Interviewer: The target is a eukaryotic 2Fe-2S ferredoxin-type domain-containing protein: MRLAVRRLLAVRRAAPRTLRCSARALSDKVSFTFVEEGEEVPVAVEHGKTLLEAAHANEVDLEGACDGSLACSTCHLILEQELYDQLPPPEEEELDMLDLAFGLTDTSRLGCQLKVGPEFEGAKFTLPGPDT

The starting binder is a nanobody, numbered sequentially along its chain: QVQLVESGGGLVQAGGSLRLSCGASGTIYIIHVMGWYRQASGKQRELVASIYLGGRIRYADSVKGRFTISRDNAKNTVYLQMNSLKPEDTAVYYCKALLAVDRRGTYYWGQGTQVTVSS

Predicted structure:
Amino acid sequence: MRLAVRRLLAVRRAAPRTLRCSARALSDKVSFTFVEEGEEVPVAVEHGKTLLEAAHANEVDLEGACDGSLACSTCHLILEQELYDQLPPPEEEELDMLDLAFGLTDTSRLGCQLKVGPEFEGAKFTLPGPDT
Amino acid sequence: QVQLVESGGGLVQAGGSLRLSCGASGTIYIIHVMGWYRQASGKQRELVASIYLGGRIRYADSVKGRFTISRDNAKNTVYLQMNSLKPEDTAVYYCKALLAVDRRGTYYWGQGTQVTVSS
């Protein structure tokens, strides 16, 4: 019968469609997007990784010159306002280093200070443009 | 090498005032952030105030309205005017400065100056 059980398999497979949505909601990976010079780069990243680590693992050219040691501003990312407001505010040292950033905005954060969590699902993180 | 030298500490009665100064020497680079931290005996060092090159200022909640930070960029000097002093303000006050080159930053600390506020 093509429609009964096969409809679930033909529409796709494995667990019933409704249960696959639930199983995906239980994943320890979070799906979000880097925006690099206007191009969207979707990624799926484990909870607890920093955005700097996520960018490097997915060949997104986020510099990160200090390798996350909070001694530079080169992992600067621009967040959407709603996510920015949900996150704990940046601590003093992050604010200090952000002051060095080119293209600083009101929703700027340092990618090495942001750990992937469920609130990042579907979010966009924009890399600032060149400093020329 | 960059050196930070604090001055202006001392003993003062509660309700009194002190003005701290911190001068930076040994650098040809612009200092981006200058600030004051304090550490009371047995406690962690905490931010008191910081001032950014563009003039933005941050204060700890405990000092807002009583302390004023300012800077003289030409002299690489930061000041902390401390008014309405309380015994709880007793601490060693440290100057901190952030130098930056090519968006990389390095912090420097002074040796500290004692502020004691008596009842």
């Amino acid at each position: 019968m093509r429609l009964a059980v096969r409809r679930l398999l033909a529409v796709r497979r494995a667990a019933p469609r409704t249960l696959r949505c639930s199983a995906r909601a239980l994943s320890d990976k979070v799906s979000f997007t880097f925006v690099e010079e206007g191009e969207e780069v979707p990624v799926a990243v484990e909870h607890g990784k920093t955005l700097l680590e996520a960018a490097h693992a997915n060949e997104v050219d986020l510099e990160g010159a200090c390798d996350g040691s909070l001694a530079c501003s080169t992992c600067h990312l621009i967040l959407e306002q709603e996510l920015y407001d949900q996150l704990p505010p940046p601590e003093e040292e992050e604010l200090d280093m952000l002051d060095l950033a080119f293209g600083l905005t009101d929703t700027s954060r340092l990618g090495c200070q942001l750990k992937v969590g469920p609130e990042f699902e579907g979010a966009k993180f924009t890399l600032p443009g060149p400093d020329t | 090498q960059v050196q930070l030298v604090e001055s202006g500490g001392g003993l003062v009665q509660a309700g009194g005032s002190l003005r701290l100064s911190c001068g930076a020497s040994g650098t040809i680079y612009i200092i981006h952030v200058m600030g004051w931290y304090r550490q009371a005996s047995g406690k962690q060092r905490e931010l008191v105030a910081s001032i950014y090159l563009g003039g933005r200022i941050r204060y700890a909640d405990s000092v807002k309205g009583r302390f004023t930070i300012s800077r003289d960029n030409a002299k690489n000097t930061v000041y902390l005017q401390m008014n309405s002093l309380k015994p709880e303000d007793t601490a060693v006050y440290y100057c901190k400065a952030l130098l930056a080159v090519d968006r990389r930053g390095t912090y420097y600390w002074g040796q500290g100056t004692q502020v004691t506020v008596s009842s």

Where do they meet?

Designer: At an acidic helical stretch of the target, Glu92 to Leu100, and at neighbouring loops that include Ala65, Ala71, Ser73 and Thr74. The nanobody faces the helix with all three CDRs and some framework, while CDR3 also reaches the loops. Nothing here is measured: the structures and all effects on binding are model predictions.

Interviewer: With that design as the reference, take H32F and R58K. In CDR1, His32 hydrogen-bonds to target Asp99 and touches Leu100; in CDR2, Arg58 rests against target Glu92 and Leu95.

Designer: The modelled interface deteriorates sharply, and the mutant has no reliable placement. Phenylalanine cannot make histidine's hydrogen bond, which may matter, but either replacement could be responsible.

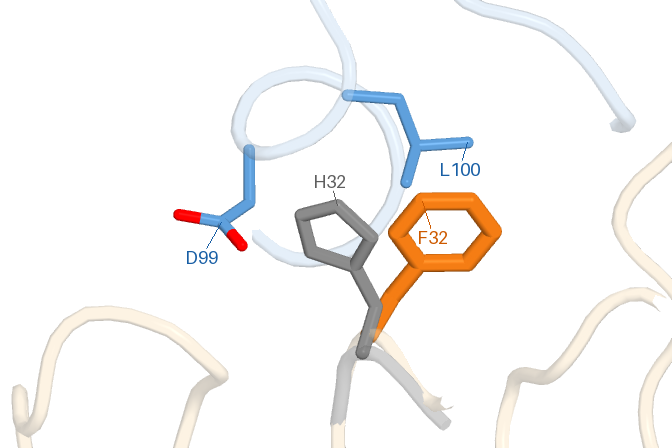
H32F near target Asp99 and Leu100, overlaid on the reference pose, with the old side chain gray, the new orange and target residues blue. The close-ups each come from a single predicted structure, whose polar contacts are dashed; only those that persist from model to model count as bonds in the text.

Interviewer: What about R56F? This CDR2 arginine forms a salt bridge with target Asp99.

Designer: The modelled interface deteriorates badly, leaving the binding position uncertain. Phenylalanine offers a carboxylate no charge partner, and this particular reference may depend on that pairing.

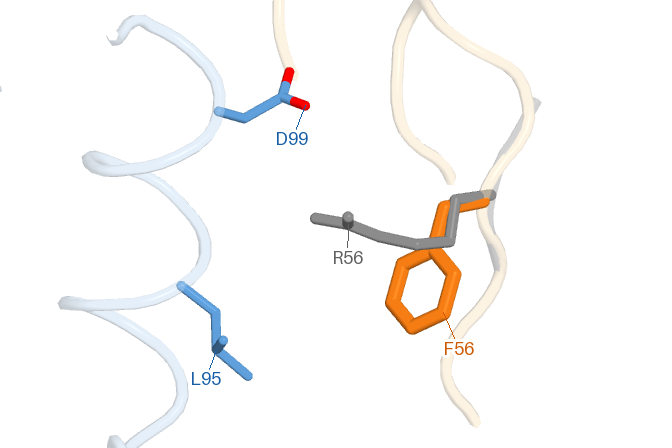
R56F near target Leu95 and Asp99, overlaid on the reference pose.

Interviewer: Next, Y29D and K96R. Tyr29 in CDR1 has no lasting target contact, and Lys96 in CDR3 only grazes target Glu92 and Glu93.

Designer: The modelled interface improves, and this mutant becomes the reference. Arg96 forms salt bridges with target Glu92 and Asp96, the binder's Arg103 gains contact with target Phe102, and Asp29 stays uninvolved. Arginine's broad charged tip plausibly spans carboxylates better than lysine's, though the two replacements are not separated.

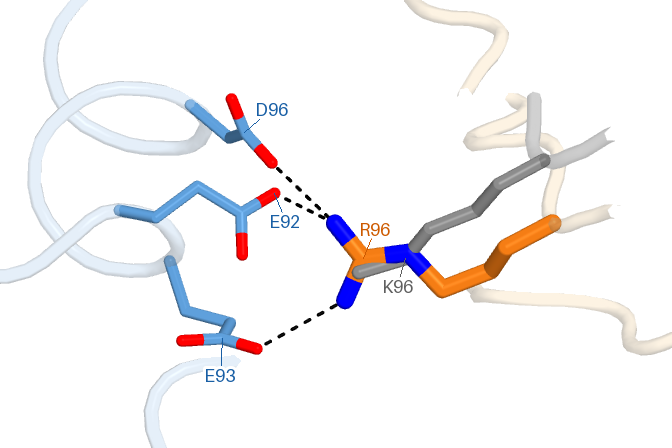
K96R with target Glu92, Glu93 and Asp96.

Interviewer: And L53I, where the CDR2 leucine makes no consistent contact with the target?

Designer: Here the modelled interface improves, so Ile53 joins the reference. It makes no consistent contact either, leaving the gain unexplained.

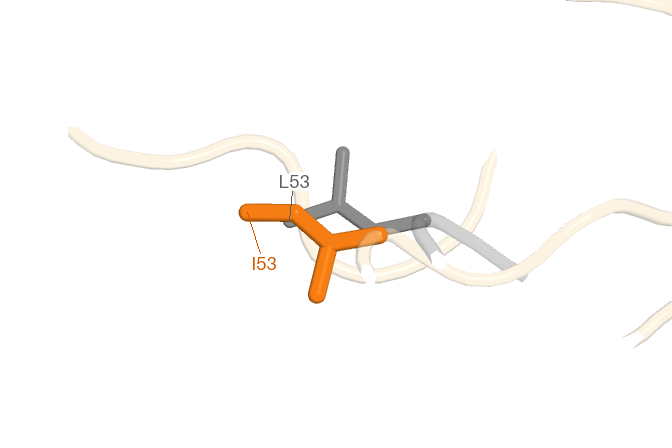
L53I, with no target residue close enough to draw.

Interviewer: Leu98 in CDR3 lies against target Asp96 and Met97. What does L98F do?

Designer: It makes the modelled interface deteriorate severely, with no trustworthy arrangement of the pair. A rigid ring may be too bulky for this spot against the helix.

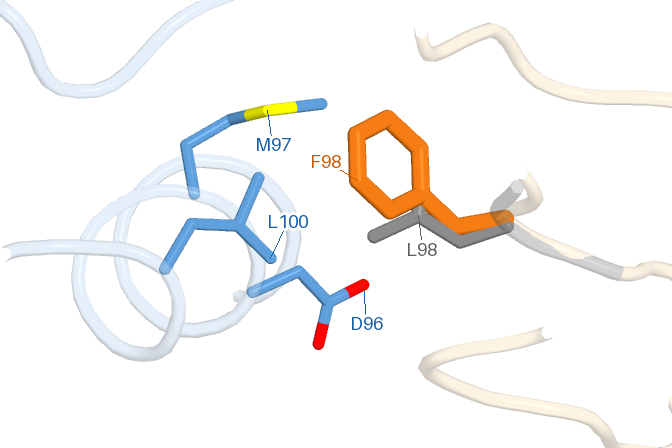
L98F near target Asp96, Met97 and Leu100, overlaid on the reference pose.

Interviewer: Consider R104G. This CDR3 arginine touches target Ala65 and hydrogen-bonds to its backbone.

Designer: The modelled interface deteriorates greatly. Gly104 merely brushes target Ala71, Cys72 and Leu100, and the binder's Arg103 loses target Phe102. Removing the side chain probably takes away an anchor and loosens the loop.

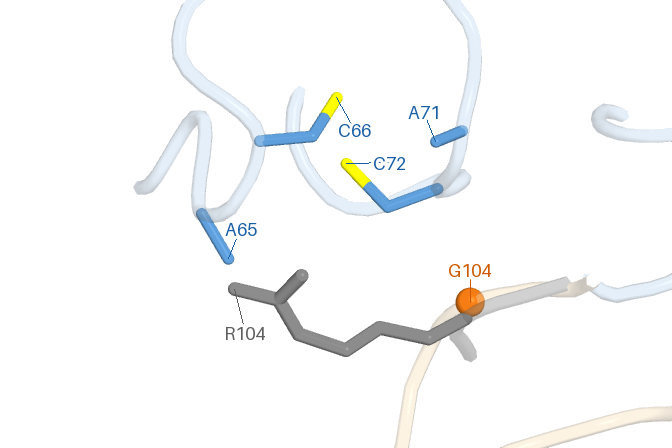
R104G with target Ala65, Cys66, Ala71 and Cys72.

Interviewer: How about L98P, replacing the leucine that meets target Asp96 and Met97?

Designer: Again the modelled interface deteriorates steeply, and no dependable complex emerges. Proline has less reach and restricts the backbone, which could distort CDR3.

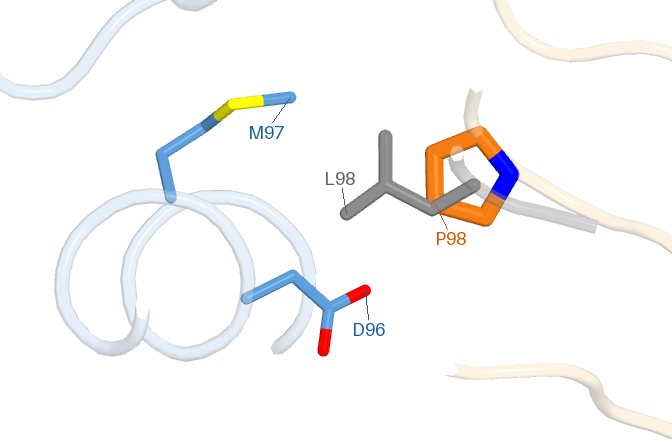
L98P near target Asp96 and Met97, overlaid on the reference pose.

Interviewer: And L98M, at the same contact with the target helix?

Designer: The modelled interface holds about level, so the reference keeps leucine. Met98 retains both contacts and adds target Leu100, while the binder's Val33 picks up target Asp96. A flexible, medium-sized hydrophobic chain seems to fit, though extra contacts bring no evident gain.

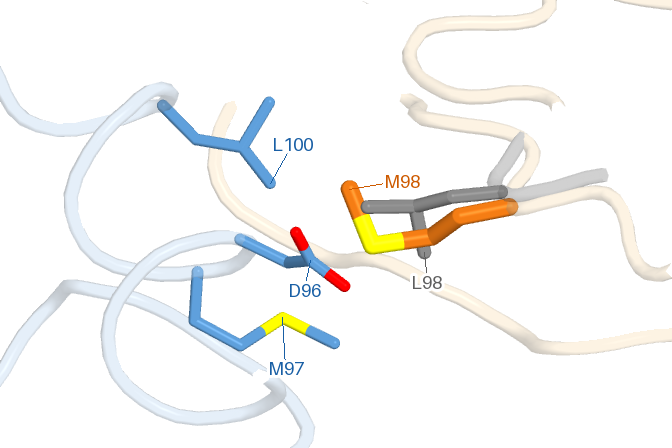
L98M with target Asp96, Met97 and Leu100.

Interviewer: Now R56W with Y107F. Arg56 pairs with target Asp99; Tyr107 in CDR3 lies along target Glu93, Asp96 and Met97, hydrogen-bonding to Asp96.

Designer: Together they make the modelled interface deteriorate drastically, and the placement becomes doubtful. A positive charge and a hydroxyl both vanish from beside the acidic helix, and either loss might count.

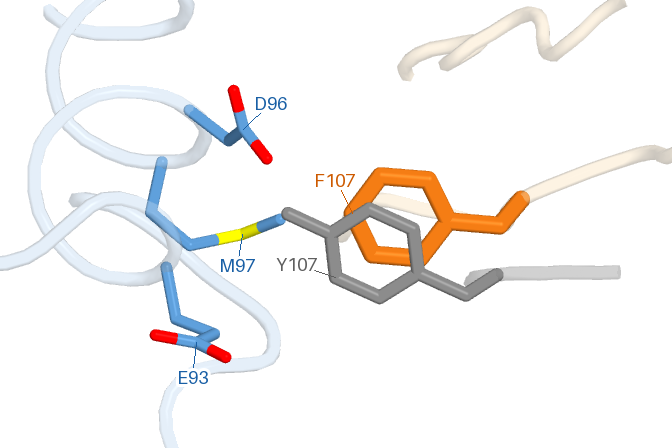
Y107F with target Glu93, Asp96 and Met97.

Interviewer: What of G105S and Y107S? Gly105 in CDR3 makes a backbone-to-backbone hydrogen bond with target Ala71, and Tyr107 has those helix contacts.

Designer: The modelled interface deteriorates heavily, without a convincing fit. Serine could crowd the close backbone approach at 105, or be too short to replace tyrosine at 107.

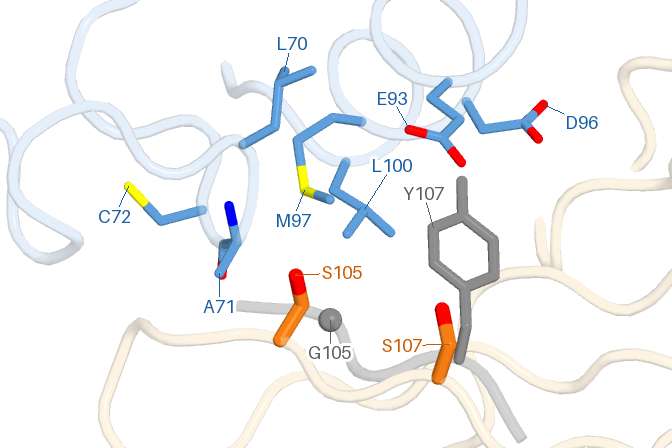
G105S and Y107S with target Leu70, Ala71, Cys72, Glu93, Asp96, Met97 and Leu100.

Interviewer: Take L99E, A100Q and R103L, all in CDR3. Leu99 has no stable target contact, and Ala100 touches target Leu100. Arg103 forms a salt bridge with target Glu63, bonds backbone to backbone with Ser73, and touches Thr74 and Phe102.

Designer: With these the modelled interface improves, and all three enter the reference. Glu99 has no stable contact, and Gln100 still meets target Leu100. Leu103 keeps target Ser73 and Thr74 but gives up Glu63 and Phe102. That salt bridge appears dispensable, but the contacts don't reveal which replacement helps.

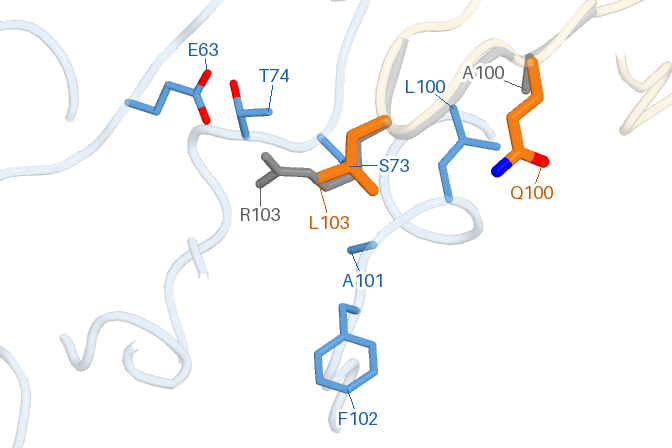
R103L and A100Q with target Glu63, Ser73, Thr74, Leu100, Ala101 and Phe102.

Interviewer: Then R96K and L103R? Arg96 now bridges target Glu92, Glu93 and Asp96, while Leu103 holds target Ser73 and Thr74.

Designer: The modelled interface deteriorates markedly, and the model cannot place the mutant with confidence. Losing arginine's spread of salt bridges is a plausible cause. Both incoming residues are in the starting design, though, so their surroundings probably matter too.

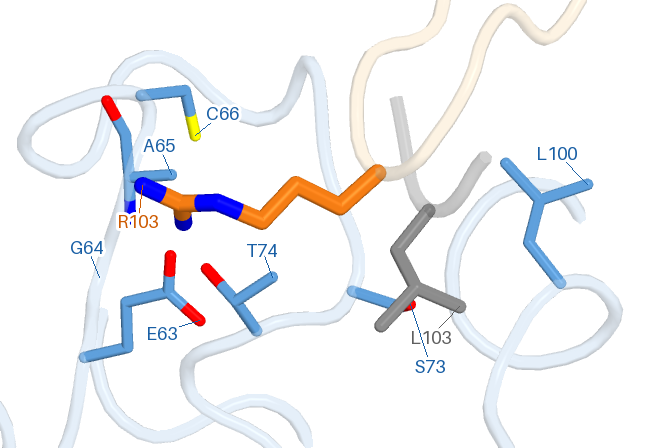
L103R near target Glu63 to Cys66, Ser73, Thr74 and Leu100, overlaid on the reference pose.

Interviewer: What happens with R56F, R58Q and L103Y? The arginines form salt bridges with target Asp99 and Glu92 respectively, and Leu103 sits at target Ser73 and Thr74.

Designer: The modelled interface is essentially unchanged, and the reference stands. Phe56 and Gln58 make no lasting contacts, and the binder's Tyr52 loses target Asp99. Tyr103 keeps leucine's contacts, adds another hydrogen bond to target Ser73 and reaches Phe102. Those gains, or the replacements already adopted, may explain why R56F is tolerated here.

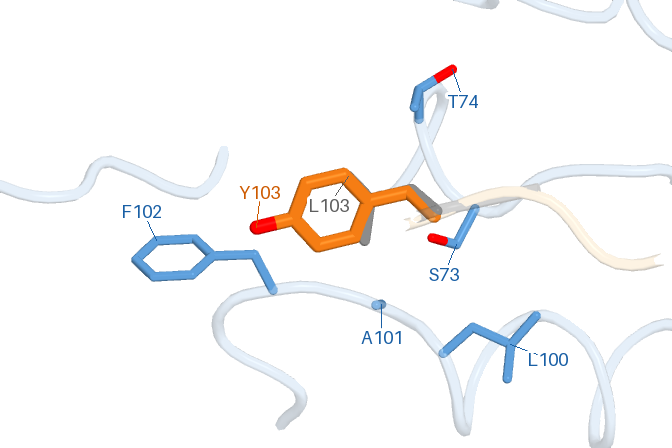
L103Y with target Ser73, Thr74, Leu100, Ala101 and Phe102.

Interviewer: Now Y52R, R96V and G105D. Tyr52 in CDR2 hydrogen-bonds to target Asp96 and touches Asp99, Arg96 bridges the three target carboxylates, and Gly105 bonds to target Ala71.

Designer: The modelled interface deteriorates profoundly, with no settled orientation. Valine cannot form salt bridges, aspartate brings bulk and charge to a close approach, and arginine lacks tyrosine's ring. Any of these could contribute.

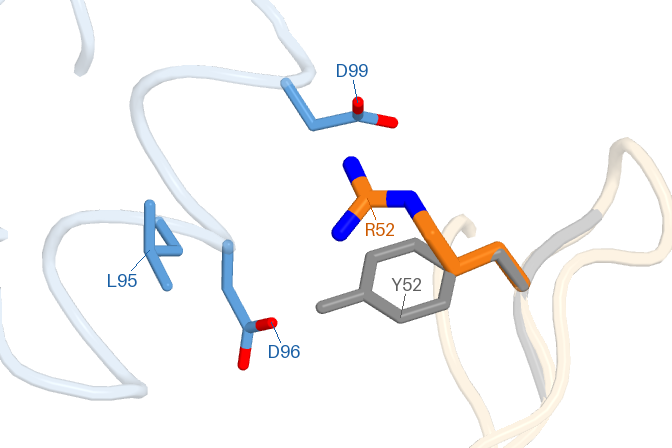
Y52R near target Leu95, Asp96 and Asp99, overlaid on the reference pose.

Interviewer: And H32W, where histidine hydrogen-bonds to target Asp99 and touches Leu100?

Designer: The modelled interface deteriorates, although Trp32 keeps the same contacts, its ring NH being a hydrogen-bond donor too. The larger ring may fit less comfortably, but the contacts show no cause.

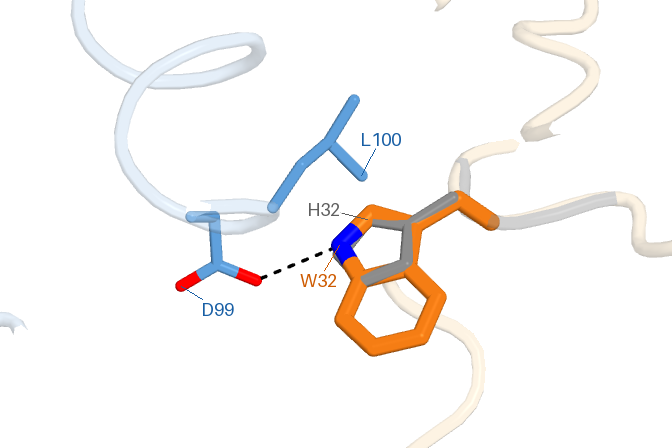
H32W with target Asp99 and Leu100.

Interviewer: How do Y52M, R96S and Y107R fare? All three original residues bond to target Asp96, among their other helix contacts.

Designer: The modelled interface deteriorates by a wide margin, and where the mutant sits is unclear. Dismantling the network around that aspartate is a likely reason, with no single replacement to blame.

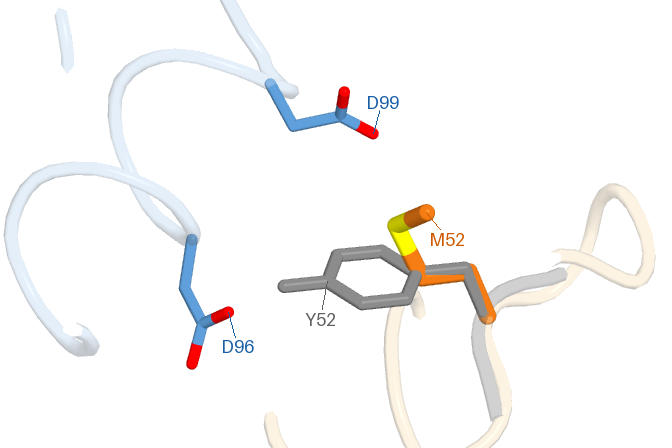
Y52M near target Asp96 and Asp99, overlaid on the reference pose.

Interviewer: What about Y52F, L103F and G105A? The original residues hydrogen-bond to target Asp96, Ser73 and Ala71 respectively.

Designer: Once more the modelled interface deteriorates strongly, with no credible docking. Since tyrosine at 103 is tolerated in another combination, I would suspect the missing hydroxyl at 52 or the added methyl at 105, though neither is isolated.

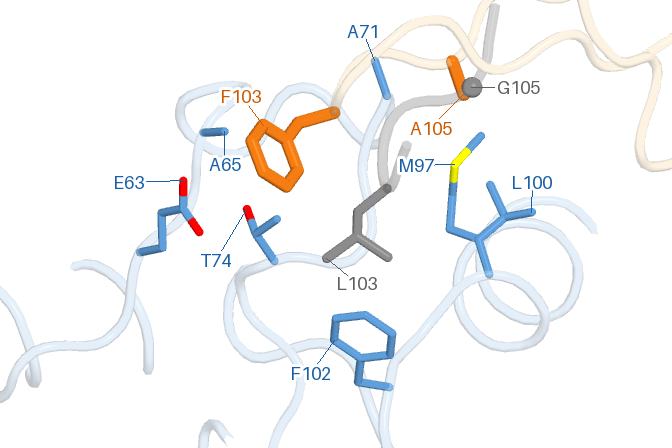
L103F and G105A with target Glu63, Ala65, Ala71, Thr74, Met97, Leu100 and Phe102.

Interviewer: And Q100I, where the binder's glutamine leans on target Leu100?

Designer: The modelled interface deteriorates dramatically. Ile100 still touches that leucine and the binder's Arg104 gains target Cys66, but Leu98 loses target Asp96, and Leu103 loses target Ser73 and Thr74. Unlike alanine or glutamine, isoleucine branches next to the backbone, which may shift CDR3.

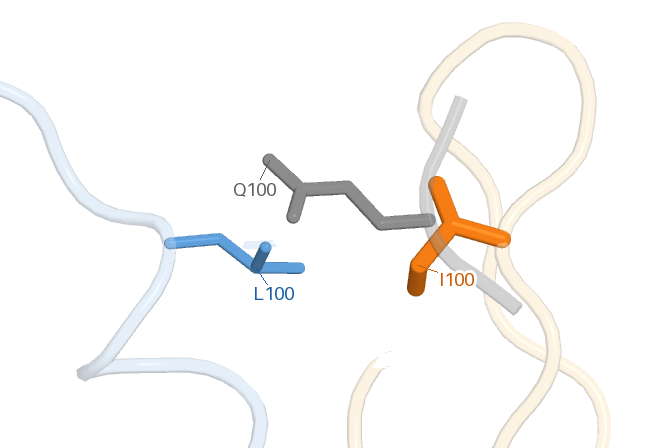
Q100I with target Leu100.

Interviewer: Which design comes out best overall?

Designer: The reference carrying Y29D, L53I, K96R, L99E, A100Q and R103L. Its modelled interface is confidently predicted and improves greatly on the start: QVQLVESGGGLVQAGGSLRLSCGASGTIDIIHVMGWYRQASGKQRELVASIYIGGRIRYADSVKGRFTISRDNAKNTVYLQMNSLKPEDTAVYYCRALEQVDLRGTYYWGQGTQVTVSS

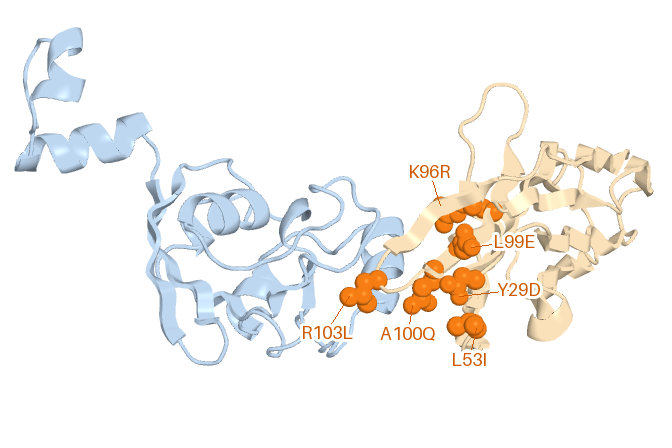
The whole final complex, with the target pale blue, the binder pale orange and side chains that differ from the start as orange spheres.

Interviewer: So what does this target want from a binder?

Designer: The predictions favor positive charge and hydrogen-bond donors along its acidic helix: binder Arg96 among the carboxylates, Tyr52 and Tyr107 at target Asp96, and His32 at target Asp99. Binder Tyr37, Arg56 and Arg58 add polar contacts, though the two arginines can be spared in one combination. Binder position 98 suits leucine or methionine, and 100 suits glutamine or alanine.

Against the target's loops, they favor binder Arg104, a glycine at 105, and a backbone bond from 103, where leucine, tyrosine and arginine each serve in some setting. Avoid phenylalanine or proline at 98, isoleucine at 100, glycine at 104 and tryptophan at 32. Be wary of replacing the binder's Tyr52, Arg96, Gly105 or Tyr107, although the evidence there comes only from combined replacements.